Engineer: The target is a DUF1905 domain-containing protein from the Patescibacteria group, possibly just one domain of it. The site combines strands, loops and a little helix, and the binder is a nanobody, numbered sequentially along its chain.

Target sequence: MKRDFSFTGIAQQFPGSGGWVYVAVPKKFTKDLKQQRRAWGMYPITAHIGTTSWKTKLMMKKGGDFFVALKTTIRNREKIAIGDQVAVSFKLE

Starting binder: DVQLVESGGGLVQPGGSLRLSCAASESDSDILYWAWYRQGPGEQRELVAVIMIDGNTNYADSVKGRFTISRDNAKNMVYLLMSNLRPEDTAVYYCNRDDSPPWGQGTQVTVSS

Co-folded model of the target and the binder:
Amino acid sequence: MKRDFSFTGIAQQFPGSGGWVYVAVPKKFTKDLKQQRRAWGMYPITAHIGTTSWKTKLMMKKGGDFFVALKTTIRNREKIAIGDQVAVSFKLE
Amino acid sequence: DVQLVESGGGLVQPGGSLRLSCAASESDSDILYWAWYRQGPGEQRELVAVIMIDGNTNYADSVKGRFTISRDNAKNMVYLLMSNLRPEDTAVYYCNRDDSPPWGQGTQVTVSS
């Protein structure tokens, strides 16, 4: 089963939520990720952007696709602004 | 620094309802999900309900259809509406964020006929 994923996406902010920033996981990975089910629909991952790696959880949006949330500390360290194109990789744990 | 305070527990008859509240002393935009856990006498703490940053929710099978988790982001509040309560729901209930410290003292729910 594929455990390593890499893509580029646009840093976006959830409307009305209090400012969470995320990058959507490309839909082409959705089938593979769903085949590797995790308890409670939260997938522990190690994510990587630029020089920074951090432990987080891959989460499914309403509608069935996945996203990687970008912590404020990560965005500050890597100087990511909303609208930026971001190269993201992650490994399923 | 941040404190979590659970409230709303009490003694209730089977079939009854309670609404638990969880107040956080400050917001944190890096929190991915909020959750309610419970720990019964002699039991391990178990996850009961989860609400994620996009509002998506999940529940333990034992409480589906009876419990509803919700949050009020503006007030830094998370709630658990419990209905049709059963004796096996007796436990100390804890709220938590991202399954990480801090943990509050919890609020006792006792369902007794």

Analyst: Every structure and outcome here comes from computational prediction, with nothing measured in an assay. Each step is compared with the parent, meaning the best design so far.

Engineer: The binder's Val50, in CDR2, rests against target Trp40. Does Val50→Phe cost us any binding?

Analyst: No, it gains predicted binding. The ring keeps Trp40 and also reaches target Met42 and Met59, probably covering more nonpolar surface. This becomes the parent.

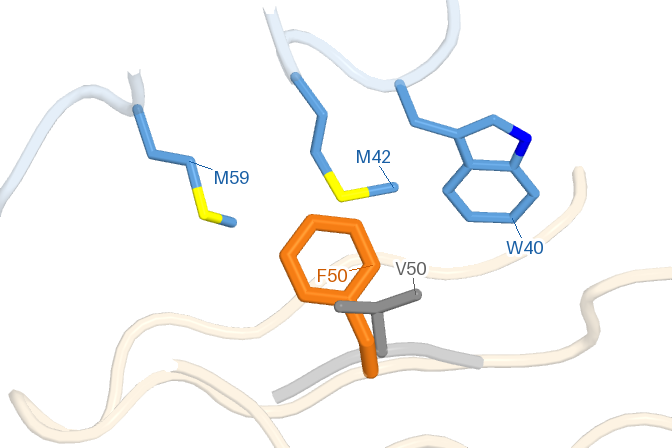
Val50→Phe by target Trp40, Met42 and Met59, with the old side chain gray, the new one orange and target residues blue. Each close-up shows one of several predicted models, with close polar atoms joined by dashes; the text counts only contacts that most of the models share.

Engineer: Nearby, the binder's Met52 touches target Met59 and Phe67. True or false: Met52→Glu would cost binding.

Analyst: True, the predicted loss is large. Glutamate forms a salt bridge with target Lys57, but Phe67 contact disappears and the binder shifts. A charge likely suits this greasy patch poorly, so methionine stays.

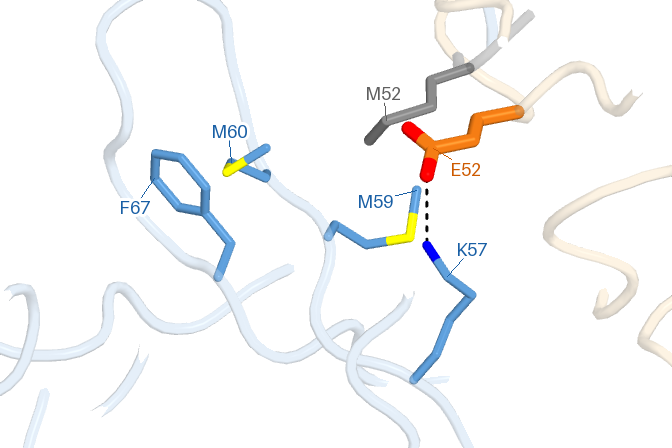
Met52→Glu with target Lys57, Met59, Met60 and Phe67.

Engineer: In CDR1, Ser29 has a backbone hydrogen bond with target Trp20, while Asp30 touches target Lys71 and hydrogen-bonds to Thr72. What's the verdict on Ser29→Asp + Asp30→Thr?

Analyst: Unfavourable, with weaker predicted binding. Asp29 meets target Gly18 and Thr30 takes over the Trp20 bond, giving up Lys71 and Thr72. Losing that anchor may explain it, though the substitutions can't be separated.

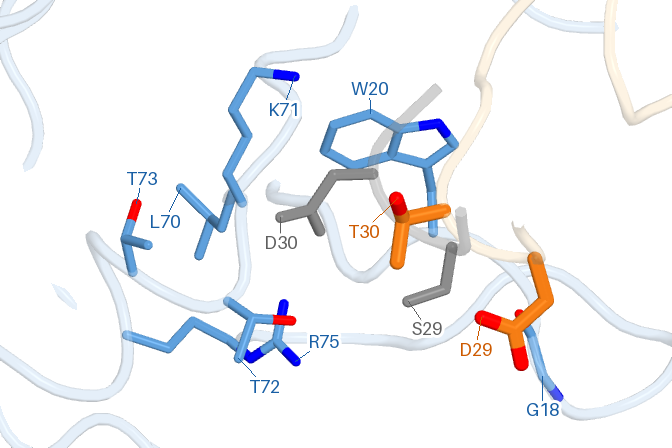
Ser29→Asp + Asp30→Thr near target Gly18, Trp20, Lys71 and Thr72.

Engineer: In CDR2, Ile53 lies against target Phe14 and Trp20, and Asn58 against target Trp40. Rank Ile53→Gln + Asn58→Trp against the parent.

Analyst: The parent is predicted to bind far more strongly. Gln53 hydrogen-bonds to Trp20 but leaves Phe14, Trp58 finds no new partner, and the binder's Asp54 loses its hydrogen bonds to target Lys62. Polarity beside the aromatic rings or excess bulk at 58 could be responsible.

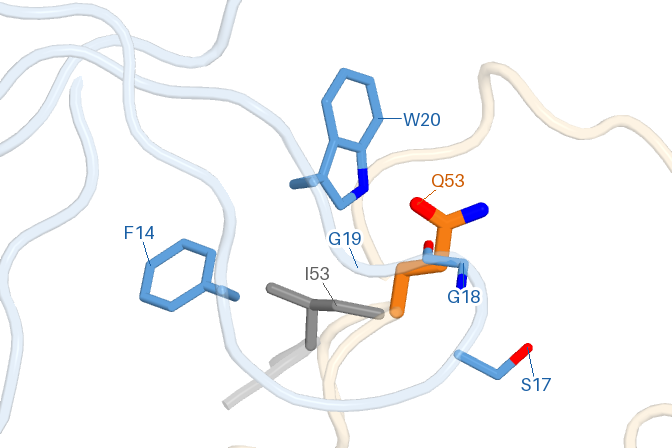
Ile53→Gln near target Phe14 and Trp20.

Engineer: CDR1's Ile31 bonds to target Trp20 through its backbone. Does Ile31→Thr cost anything?

Analyst: No cost; predicted binding holds. Threonine makes the same bond, which presumably needs no particular side chain. With no gain, the parent stays.

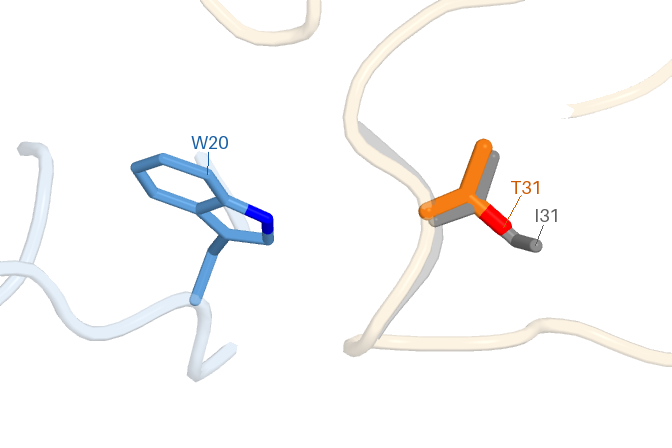
Ile31→Thr beside target Trp20.

Engineer: The binder's Phe50 touches target Trp40, Met42 and Met59, and Ile53 touches target Phe14 and Trp20. True or false: Phe50→Ile + Ile53→Leu would cost binding.

Analyst: True, predicted binding falls. Leu53 keeps both partners, but Ile50 misses Met59, and the binder's Leu32 and Met52 lose target Phe67. Both replacements are nonpolar, so shape seems to matter too.

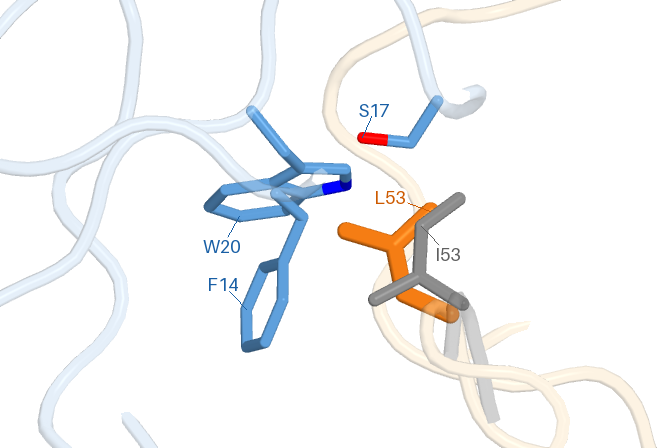
Ile53→Leu near target Phe14 and Trp20.

Engineer: In CDR1, Asp30 holds target Lys71 and Thr72, while Tyr33 touches target Met42 and Met59 and hydrogen-bonds to Lys57. What's the verdict on Asp30→Glu + Tyr33→Glu?

Analyst: Very unfavourable, with much weaker predicted binding. The binder can't be placed reliably, so there are no new contacts to read. A longer acid might spoil the Thr72 bonds, or a charge might suit the methionines badly.

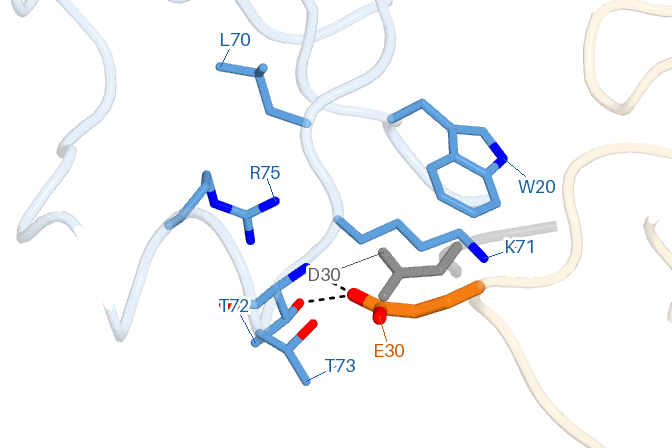
Asp30→Glu near target Trp20, Lys71, Thr72 and Arg75.

Engineer: CDR3's Asp99 forms a salt bridge with target Lys57. Rank Asp99→Gln against the parent.

Analyst: The parent is predicted to bind more strongly. Neutral glutamine only grazes Lys57, and the binder's Asp30 loses part of its hold on target Lys71 and Thr72. The charge pair probably helps seat this parent.

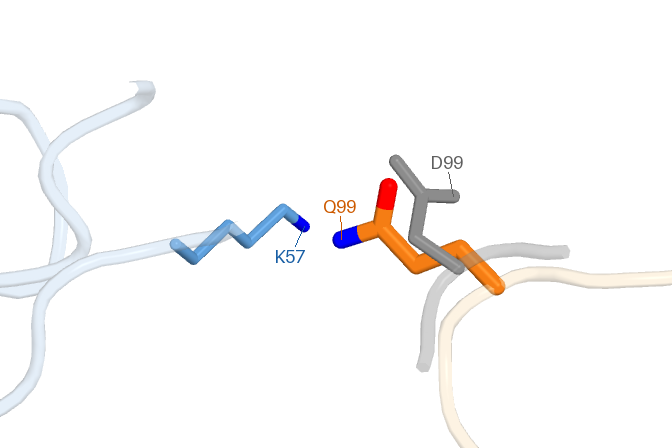
Asp99→Gln beside target Lys57.

Engineer: In CDR1, Ile31 has its backbone bond to target Trp20, and Leu32 touches target Trp20, Met59 and Phe67. Does Ile31→Phe + Leu32→Phe cost any binding?

Analyst: No, it gains predicted binding and becomes the parent. Phe31 keeps the backbone bond, while Phe32 nestles among target Phe14, Trp20, Val21, Phe67, Ala69 and Lys71. The binder's Ser29 adds a backbone-to-backbone bond with Trp20, and its Asp98 pairs with Lys71. Better filling of an aromatic pocket is a plausible reason, though neither substitution is isolated.

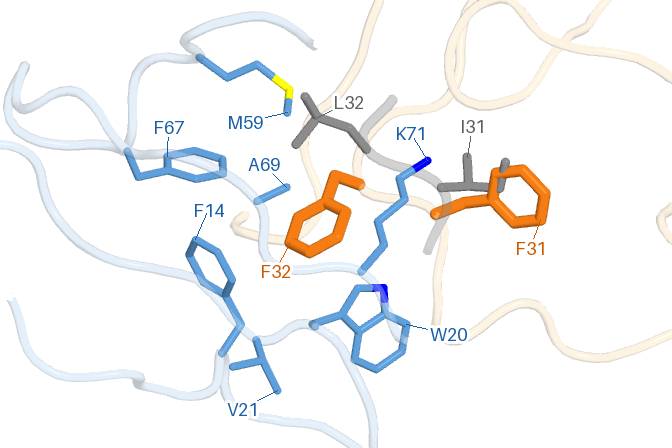
Ile31→Phe + Leu32→Phe among target Phe14, Trp20, Val21, Phe67, Ala69 and Lys71.

Engineer: The binder's Phe50 now touches target Trp40 and Met42, and Asp99 still pairs with target Lys57. True or false: Phe50→Leu + Asp99→Tyr would cost binding.

Analyst: True, and the predicted loss is large. No dependable binding arrangement emerges, so contacts can't explain it. Removing Asp99's charge hurts with glutamine and may contribute here.

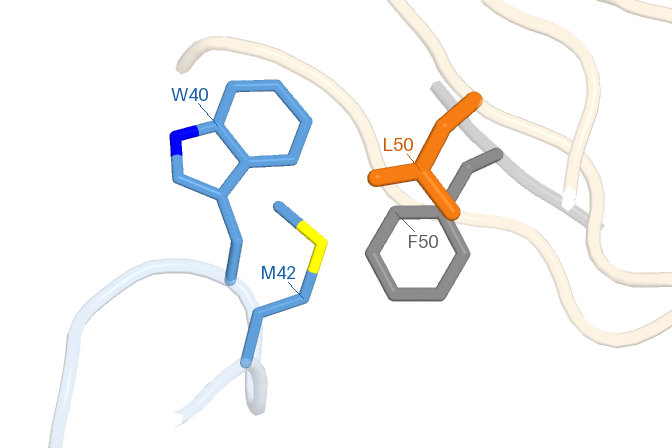
Phe50→Leu near target Trp40 and Met42.

Engineer: The binder's Ser29 sits against target Trp20 with backbone bonds, and Asp98 in CDR3 pairs with target Lys71. What's the verdict on Ser29→Asp + Asp98→Asn?

Analyst: Very unfavourable, with far weaker predicted binding. Asp29 gains a hydrogen bond to target Thr72 and a salt bridge with Arg75, but loses the backbone-to-backbone bond. Asn98 holds nothing steadily, and the binder's Phe32 loses target Phe14 and Lys71. The new charge pair apparently can't repay those losses.

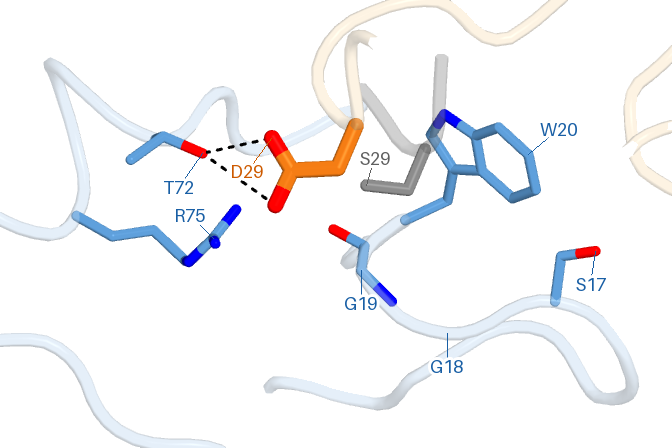
Ser29→Asp near target Gly19, Trp20, Thr72 and Arg75.

Engineer: Starting again from Ser29 against target Trp20, rank Ser29→Tyr against the parent.

Analyst: The parent is predicted to bind more strongly. Tyrosine still touches Trp20 and keeps a hydrogen bond, but the backbone-to-backbone one goes, as does the binder's Asn56 contact with target Lys62. Bulk may keep the backbones apart.

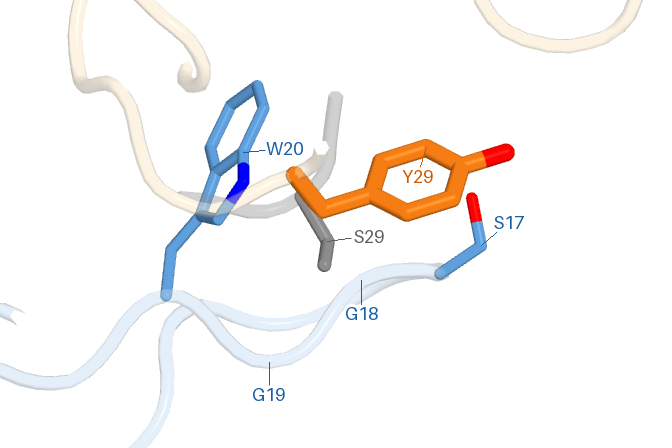
Ser29→Tyr beside target Gly18, Gly19 and Trp20.

Engineer: At that same contact with target Trp20, does Ser29→Trp cost anything?

Analyst: Yes, predicted binding drops. Tryptophan also touches Trp20 yet loses the same backbone pairing. Small serine seems to fit best beside the target's glycine-rich loop.

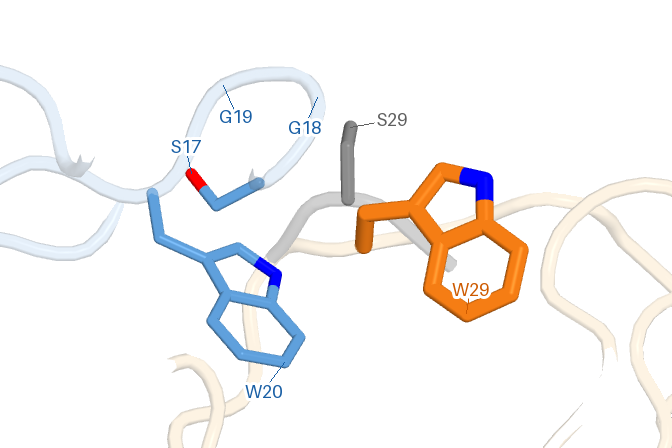
Ser29→Trp beside target Gly18, Gly19 and Trp20.

Engineer: The binder's Phe32 occupies the pocket around target Trp20 and Phe67, and Phe50 touches target Trp40 and Met42. True or false: Phe32→Leu + Phe50→Val would cost binding.

Analyst: True, a great deal of predicted binding is lost. Leu32 reaches only target Trp20 and Met59, Val50 only Trp40, and the binder's Ser29 loses its backbone pairing. Phe31 remains, so it evidently can't make up for the missing rings.

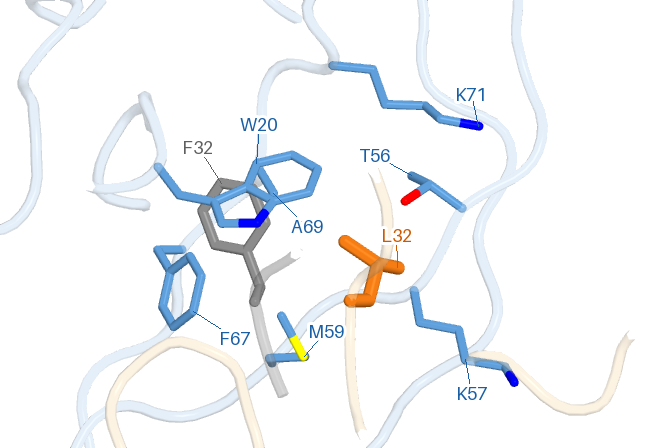
Phe32→Leu near target Trp20, Met59, Phe67, Ala69 and Lys71.

Engineer: The binder's Asp30 touches target Lys71 and hydrogen-bonds to Thr72's side chain and backbone. What's the verdict on Asp30→Tyr?

Analyst: Very unfavourable; predicted binding is much weaker and the binder's placement becomes uncertain. This substitution stands alone, so it implicates Asp30 directly. A short acid probably suits Thr72 in a way a bulky ring can't.

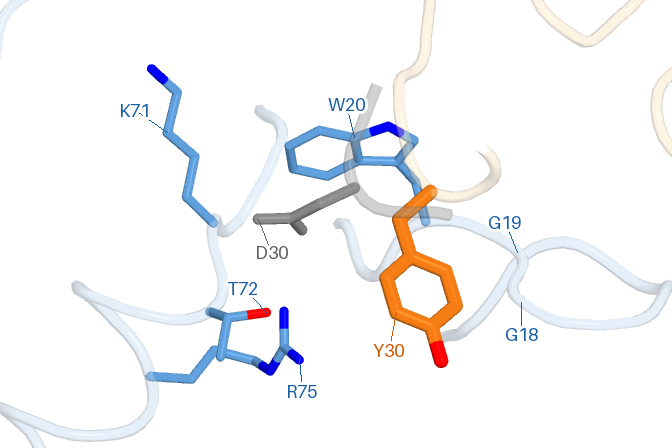
Asp30→Tyr near target Trp20, Lys71, Thr72 and Arg75.

Engineer: In CDR2, Phe50 touches target Trp40 and Met42, and Asn58 touches Trp40. Rank Phe50→Val + Asn58→Phe against the parent.

Analyst: The variant is predicted to bind more strongly and becomes the parent. Val50 keeps both partners, and Phe58 spans target Trp40, Gly41 and Met60. The binder's Asn56 gains a hydrogen bond to target Lys61's backbone, although its Asp99 loses the Lys57 salt bridge. A ring at 58 may make one at 50 unnecessary, but the effects aren't separated.

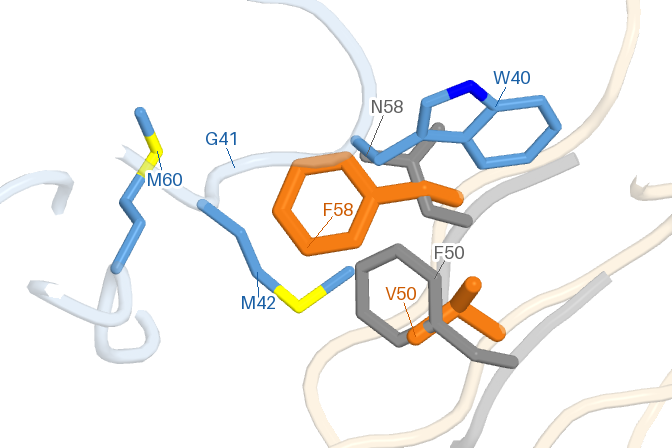
Phe50→Val + Asn58→Phe with target Trp40, Gly41, Met42 and Met60.

Engineer: Also in CDR2, Gly55 only brushes target Lys62, and Tyr59 only brushes target Trp40. Does Gly55→Thr + Tyr59→Leu cost anything?

Analyst: No cost; predicted binding holds. Thr55 hydrogen-bonds to Lys62, and Leu59 stays marginal. A bond to a flexible lysine at the rim probably adds little, and the parent stays.

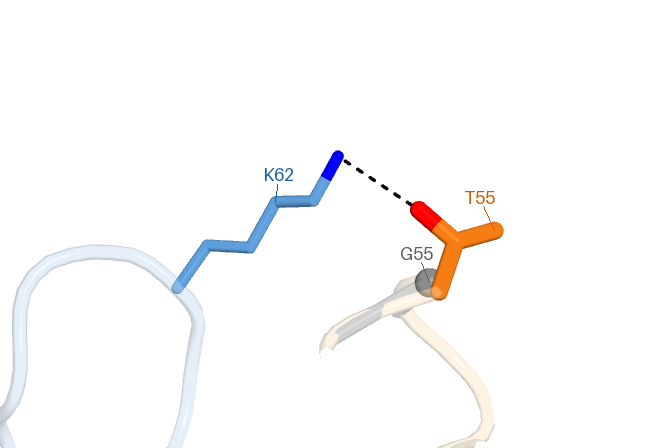
Gly55→Thr beside target Lys62.

Engineer: Which design comes out best overall?

Analyst: The one carrying Ile31→Phe + Leu32→Phe + Asn58→Phe, with position 50 back at valine. It is predicted to bind far better than the start, with a confidently modelled interface.

Final binder: DVQLVESGGGLVQPGGSLRLSCAASESDSDFFYWAWYRQGPGEQRELVAVIMIDGNTFYADSVKGRFTISRDNAKNMVYLLMSNLRPEDTAVYYCNRDDSPPWGQGTQVTVSS

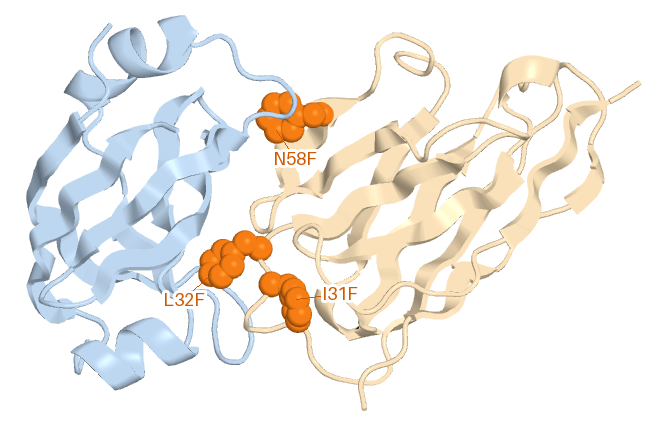
The whole final complex, with the target pale blue, the binder pale orange and side chains that differ from the start as orange spheres.

Engineer: So what does this target want from a binder?

Analyst: The predictions favour nonpolar cover on two patches. Around target Phe14, Trp20 and Phe67, that means phenylalanine at binder position 32, with Ile53 alongside. Across target Trp40, Met42 and Met59, it means Met52, Tyr33 and a phenylalanine at 50 or, in the best design, at 58 beside Val50.

They also favour polar anchors on the binder: a small Ser29 for backbone pairing with target Trp20, Asp30 for target Thr72, and probably Asp98 for target Lys71. Asp99 helps in an earlier parent, though the best design lacks its salt bridge. Binder position 31 looks tolerant, as do 55 and 59.

They argue against bulk at 29, replacing Asp30, charge at 52, and trading nonpolar contact for a new salt bridge or hydrogen bond.